Redesigning a nanobody against the glutaredoxin-like protein NrdH

The target is NrdH, a small glutaredoxin-like protein from Nocardia. Its site comprises helical residues, strand residues and nearby loops.

Target sequence: MTAPKITVYGKPACPGCAMTTKRLDALGVPYTYRDITTDPAAYDTVRMLGYQAVPVVVAGDIHFGGGFRNNELKQLASTFHTAPDITALERAAEKYLMGEDAA

Starting nanobody: EVQLVESGGGLVQPGGSLRLSCAASGRTSGILYMGWFRQAPGKGRELVASIRWGGGSTYYPDSVEGRFTISRDNAKRMVYLQMNSLRAEDTAVYYCAALTLTPTGEYTLYWGQGTQVTVSS

Computed backbone of the complex, before any changes:
């Protein structure tokens, strides 16, 4: 596999997590989802990376998160493949960031 | 493939200090982060400090901020936890942890056996 494995760490009832997965879906980027409330190793990983909140996205040695990170998701998709133009979703995501569920 | 050995635990009075050490061996080239977790009886493990292996940036939860300091010695493959102003609630088994990135892109945690820290008058 030449592309890095992409993992999204999230939890139930997490708007930032939902926006993150929807953004990756729109960008055509496959990922594995890990729920930190049911997977202790996932929770320990997020904490060790220094995050107090989900979503957290990991791709190889690159990680970002603590909330919905639209610009970082676009950058990741650009590395993975050519990203489609999803300007309407981007505007919705930016509006959502005002209520982001960060610690 | 990564083996971690902690040392330096023991009995200490409230307000005292203790320094934990963790030696990493094996396939250490994949280590991205090292850290310390602790576990009191009947509780889950909680992170108390982490350090990025390459860059040295650190993270601490509020419960230990300003009292605990993590540091590393690259040449010796060591990580340390300096614990100052110890309190009874710091009593726990302390575990060294290494977060590694495998060649297949997976994050894997490795754990030491733990060292007991007891804060008691």
């Amino acid at each position: 596999m030449t592309a890095p494995k992409i993992t999204v760490y999230g939890k139930p009832a997490c708007p930032g997590c939902a926006m993150t997965t929807k953004r990756l879906d729109a960008l055509g980027v496959p990922y594995t989802y890990r729920d930190i409330t049911t997977d202790p190793a996932a929770y320990d990983t997020v904490r060790m990376l220094g995050y107090q909140a989900v979503p957290v996205v990991v791709a190889g040695d690159i990680h970002f998160g603590g909330g919905f990170r639209n610009n970082e998701l676009k950058q990741l998709a650009s590395t993975f493949h050519t990203a489609p133009d999803i300007t309407a979703l981007e505007r919705a995501a930016e509006k959502y960031l005002m209520g982001e569920d960060a610690a | 493939e990564v083996q971690l050995v902690e040392s330096g635990g023991g009995l200490v009075q409230p307000g005292g200090s203790l320094r934990l050490s963790c030696a990493a061996s094996g396939r250490t080239s994949g280590i991205l982060y090292m850290g310390w977790f602790r576990q009191a009886p009947g509780k889950g493990r909680e992170l108390v400090a982490s350090i990025r292996w390459g860059g040295g940036s650190t993270y601490y939860p509020d419960s230990v901020e300003g009292r605990f300091t993590i540091s590393r010695d690259n040449a010796k493959r060591m990580v340390y936890l300096q614990m100052n102003s110890l309190r009874a609630e710091d009593t726990a088994v302390y575990y060294c942890a290494a977060l590694t990135l495998t060649p297949t892109g997976e994050y894997t945690l490795y754990w030491g056996q733990g060292t007991q820290v007891t804060v008691s008058s």

Numbering runs sequentially along each chain and follows no antibody scheme. All structures and binding effects here come from computation, not experiment. Each mutant is compared with the parent sequence, the best design so far, and every replacement is in the nanobody.

Q: What does Y33M, in the CDR1 loop, do?

A: It comes out far behind in the prediction. Tyr33 packs against target Met48 and Leu49 and hydrogen-bonds to target His63. The mutant yields no reliable model of the complex, perhaps because methionine lacks both the ring and its hydroxyl.

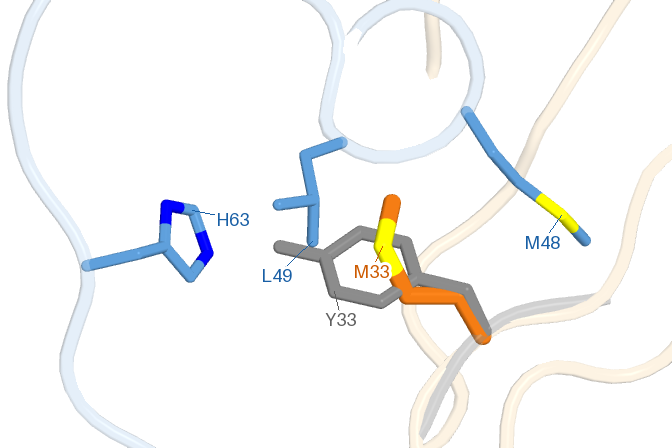
Y33M overlaid on the parent pose near Met48, Leu49 and His63, with the old side chain gray, the new one orange and target residues blue. Throughout, dashed lines are the polar contacts of just the one model drawn; the text follows the consensus of the predictions, so the two can differ.

Q: What if Y33M is joined by L99W and G105W in CDR3?

A: Binding is predicted to weaken greatly. Leu99 rests against target Thr45, Met48 and Leu49, while Gly105 grazes target Lys5. No dependable pose emerges, and since Y33M alone does the same, the tryptophans cannot be judged.

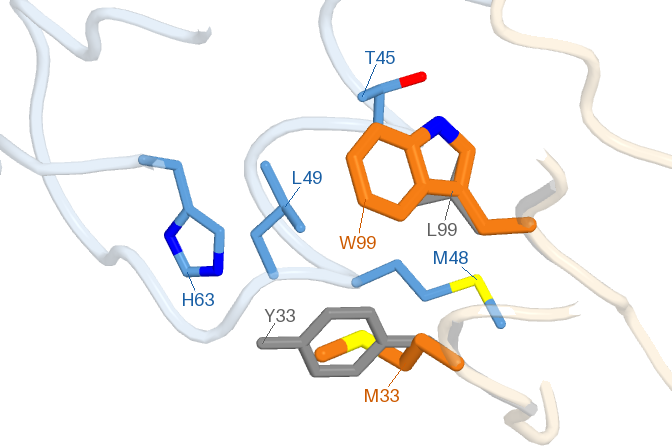
L99W and Y33M overlaid on the parent pose near target Thr45, Met48, Leu49 and His63.

Q: How do Y33R, G35R and E106I fare?

A: They fall far behind in the prediction, with no trustworthy pose. Gly35 in CDR1 lies just within reach of target Met48, and Glu106 in CDR3 of target Lys5. Two arginines may be too bulky and charged for the nonpolar surface around Met48.

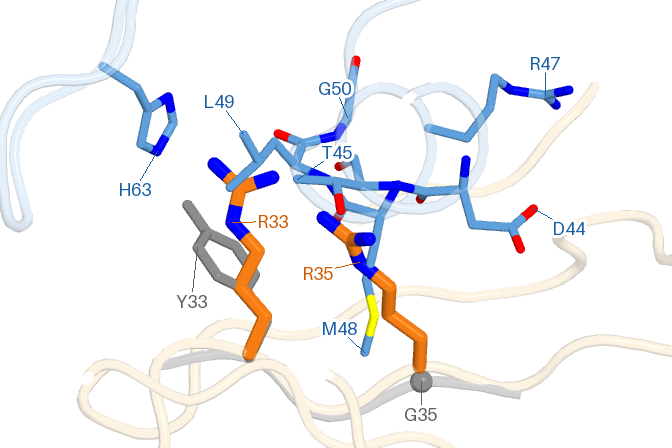
Y33R and G35R overlaid on the parent pose near target Arg47, Met48, Leu49 and His63.

Q: What about Y33K, Y59H and L101I?

A: This mutant is predicted to bind much more weakly. In the parent sequence, Tyr59 in CDR2 lies against target Gly50 and hydrogen-bonds to target Gln52, and Leu101 in CDR3 touches target Gly60. The new pose is uncertain, though losing Tyr33 is again a suspect.

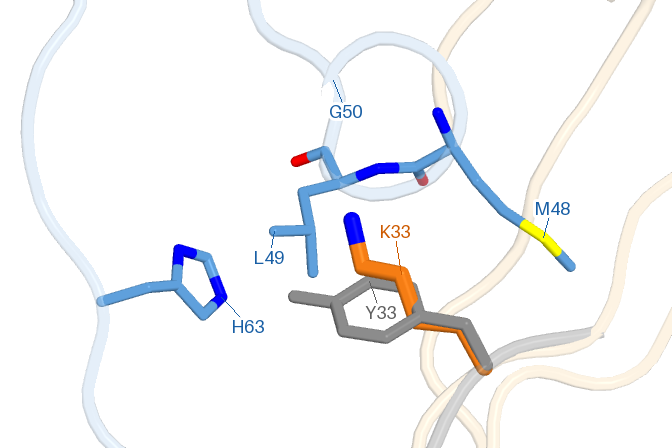
Y33K overlaid on the parent pose near target Met48, Leu49 and His63.

Q: What follows from E106D?

A: It comes out ahead in the prediction and becomes the parent sequence. Glu106 only brushes target Lys5, whereas Asp106 packs against it and forms a salt bridge. The charge is unchanged, so the shorter side chain probably positions it better.

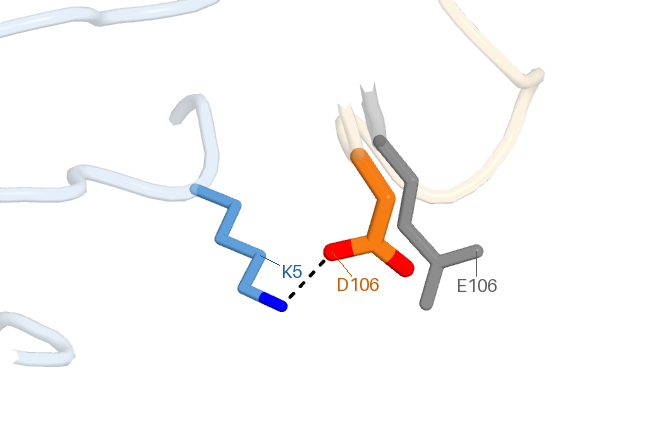
E106D beside target Lys5.

Q: How does Y59R compare?

A: Predicted binding weakens sharply. Arg59 keeps the contact with target Gly50 but loses the hydrogen bond to target Gln52. Its positive charge may also sit poorly near target Arg47.

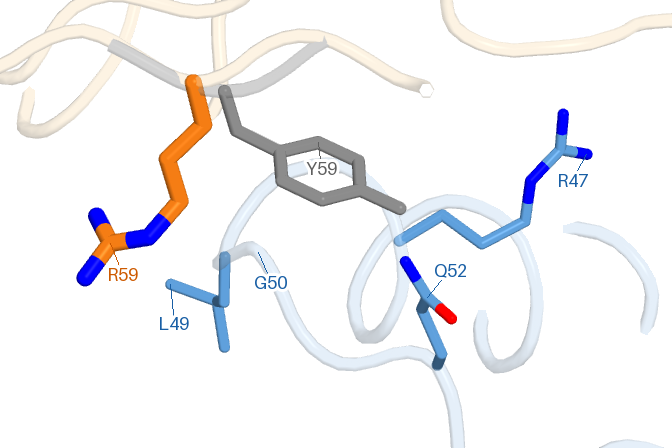
Y59R with target Arg47, Leu49, Gly50 and Gln52.

Q: What happens with G30S in CDR1 plus T100V and Y107L in CDR3?

A: The trio is predicted to strengthen binding and is carried forward. Positions 30 and 100 make no lasting target contact before or after. Leu107 retains the tyrosine's packing on target Thr45 and Val58, but gives up target Leu49 and a hydrogen bond to the target's Gly60 backbone. The contacts do not explain the gain.

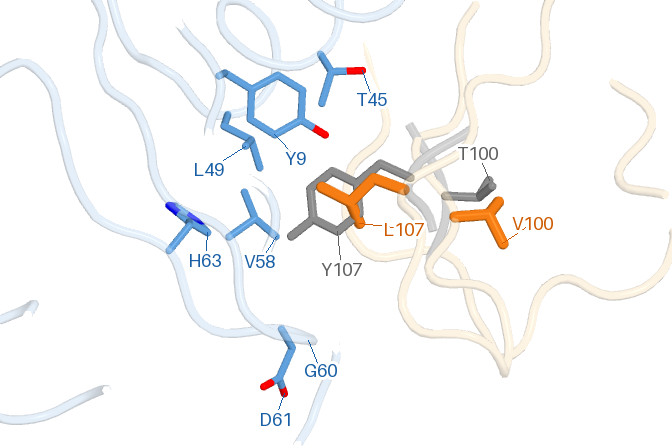
Y107L and T100V with target Thr45, Leu49, Val58 and Gly60.

Q: Where do Y59L, L107I and L109Y lead?

A: The mutant ends far behind in the prediction and cannot be placed with confidence. Leucine cannot make the hydrogen bonds Tyr59 now forms with target Arg47 and Gln52. The other replacements reshape CDR3 side chains that meet target Thr45 and Val58 (Leu107) and Asp44 (Leu109), so any could contribute.

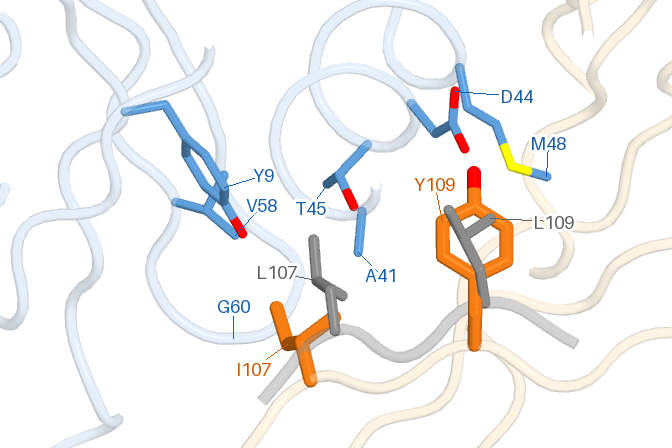
L109Y and L107I with target Asp44, Thr45, Met48 and Val58.

Q: What do S50G, A98N and D106E do together?

A: They are predicted to weaken binding greatly, leaving no reliable pose. Ser50 in CDR2 packs on target Met48 and hydrogen-bonds to its backbone, using a side chain that glycine lacks. Ala98 in CDR3 skims the same methionine, and D106E reverses the replacement that brought the salt bridge to target Lys5. Their separate effects are unknown.

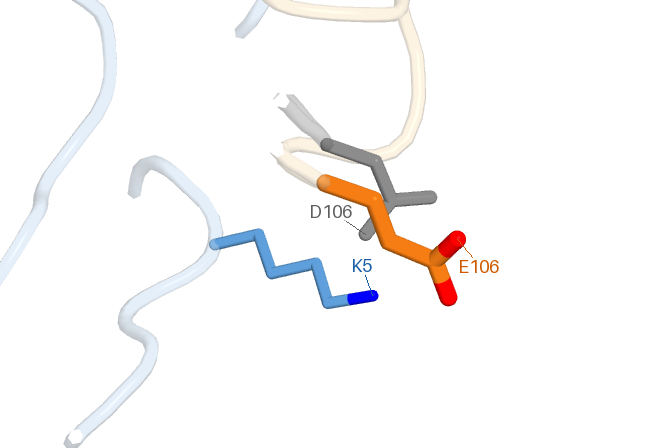
D106E overlaid on the parent pose beside target Lys5.

Q: And L99G alone?

A: It comes out far behind in the prediction. Leu99 covers target Thr45, Met48 and Leu49, whereas glycine scarcely reaches Met48. Nanobody Leu107 picks up target Leu49 and Leu109 picks up Met48, but these contacts apparently cannot make up for the missing hydrophobic side chain.

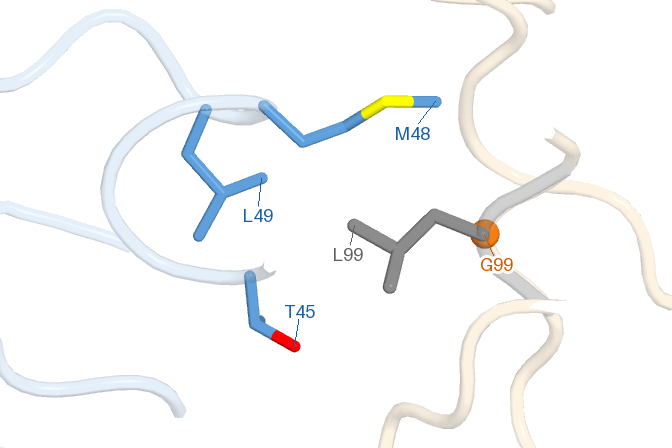
L99G with target Thr45, Met48 and Leu49.

Q: What is the effect of R52N in CDR2 with T104S and L109I in CDR3?

A: Binding is predicted to strengthen, making this the parent sequence. Position 52 still has no stable target contact, and position 104 still grazes target Lys5. Ile109 keeps target Asp44 and adds Met48, although nanobody Tyr33 loses its Met48 contact. Isoleucine's branching may fit better, but the credit cannot be assigned to one replacement.

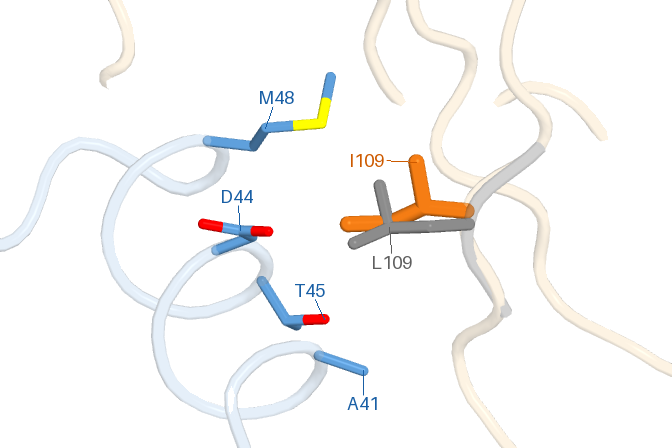
L109I with target Ala41, Asp44, Thr45 and Met48.

Q: How about G105Q, L107N and I109L?

A: This mutant comes out behind in the prediction. Gln105 gains packing on target Pro4 and a backbone hydrogen bond with target Lys5, and Leu109 keeps target Asp44 and Met48. However, polar Asn107 loses Thr45 and only skims Arg34, Val58 and Gly60 on the target. Nanobody Ala97 and Leu99 also let go of Met48, while Tyr33 regains it. The lost nonpolar packing may outweigh the gains.

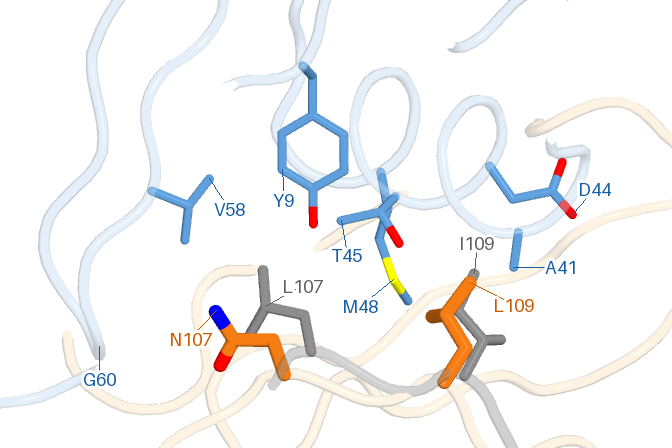
I109L and L107N with target Asp44, Thr45, Met48, Val58 and Gly60.

Q: What comes of Y33I, S50G and I109H?

A: Predicted binding is much weaker. Ile33 packs on target Met48 and Leu49 but cannot hydrogen-bond to target His63, and Gly50 in the nanobody makes no lasting contact. His109 leaves Met48 for target Ala41 and Thr45, keeping Asp44. Nanobody Tyr59 shifts its hydrogen bond from target Arg47 to the Met48 backbone and packs on Met48 and Leu49, apparently without compensating.

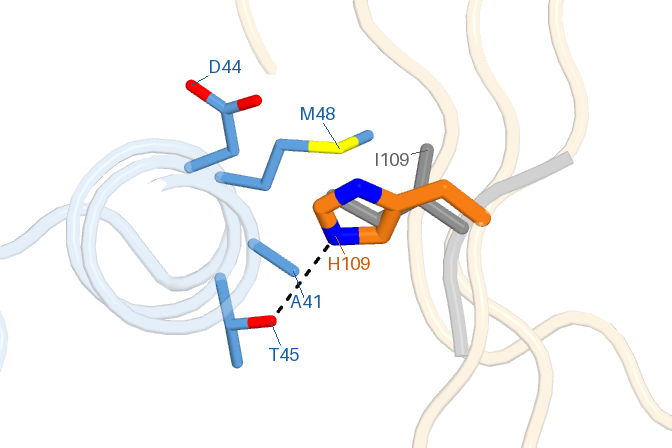
I109H with target Ala41, Asp44, Thr45 and Met48.

Q: What does L101R do?

A: It comes out about level in the prediction, and the parent sequence stays. Arg101 trades packing on target Gly60 for a salt bridge with target Asp61, and the nanobody's Leu107 backbone gains a hydrogen bond to target Arg34. Meanwhile nanobody Leu32 loses its packing on Asp61, and Asp106 its packing on target Lys5. Gains and losses seem to cancel.

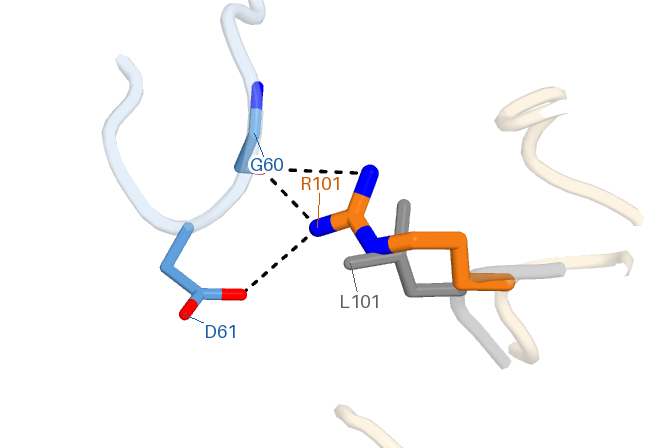
L101R with target Gly60 and Asp61.

Q: How do Y59F, A97Y and L99F perform?

A: They land far behind in the prediction, without a credible pose. Phenylalanine lacks the hydroxyl Tyr59 offers to target Arg47 and Gln52. Ala97 and Leu99 in CDR3 already touch target Met48, so rings there may also crowd it.

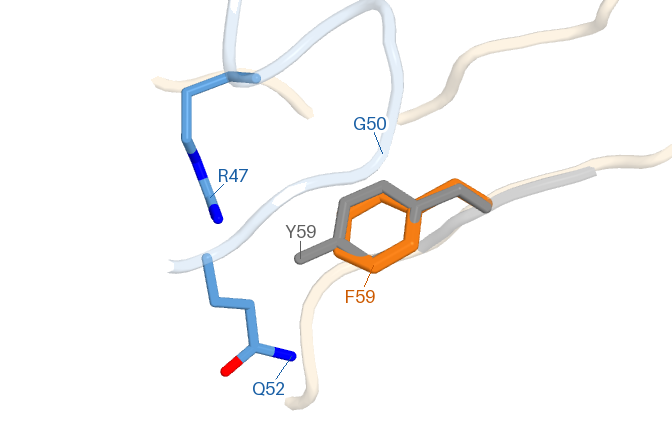
Y59F overlaid on the parent pose near target Arg47, Gly50 and Gln52.

Q: What happens with I109Y?

A: It is predicted to weaken binding greatly. Tyr109 keeps target Asp44 and Met48 and adds hydrogen bonds to the target backbone at Asp44 and Thr45. Yet nanobody Ala97 loses Met48, and Leu99 and Leu107 lose Thr45, while Tyr33 regains Met48. The large ring probably disturbs its neighbours' fit.

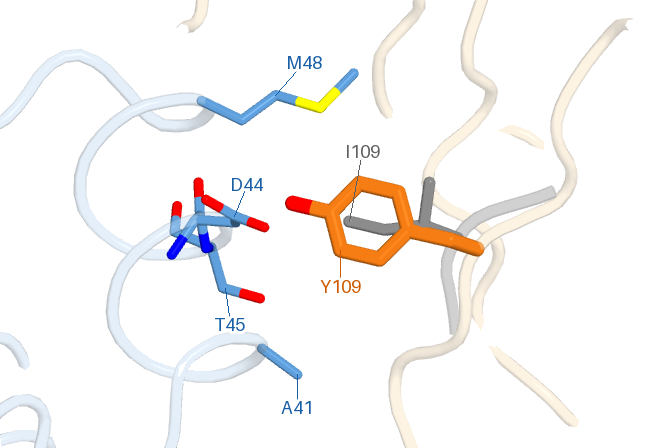
I109Y, with the old binder overlaid on the new pose, near target Ala41, Asp44, Thr45 and Met48.

The best design carries G30S, R52N, T100V, T104S, E106D, Y107L and L109I. It comes out far ahead of the start in the prediction, with a confidently modelled interface.

Final nanobody: EVQLVESGGGLVQPGGSLRLSCAASGRTSSILYMGWFRQAPGKGRELVASINWGGGSTYYPDSVEGRFTISRDNAKRMVYLQMNSLRAEDTAVYYCAALVLTPSGDLTIYWGQGTQVTVSS

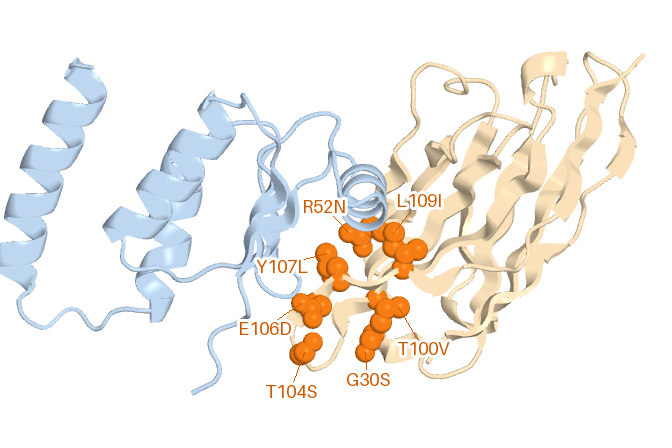
The final complex, with the target pale blue, the nanobody pale orange and side chains that differ from the start as orange spheres.

The predictions favor a close, largely nonpolar fit around target Met48 and its helix. Nanobody Ala97, Leu99 and Ile109 supply it, with Leu107 on target Thr45 and Val58. Framework Phe37, Leu47 and Trp111 also pack on this helix but were never varied.

Around that core, the predictions favor tyrosine at nanobody position 33 for target His63, tyrosine at 59 for target Arg47 and Gln52, and a short acidic aspartate at 106 for target Lys5. Ser50, bonded to the Met48 backbone, also looks worth keeping, though it was replaced only in combination. Position 101 accepts leucine or arginine. The computed results argue against replacing either tyrosine, removing the side chain at 99 or putting a large ring at 109, even when that adds hydrogen bonds.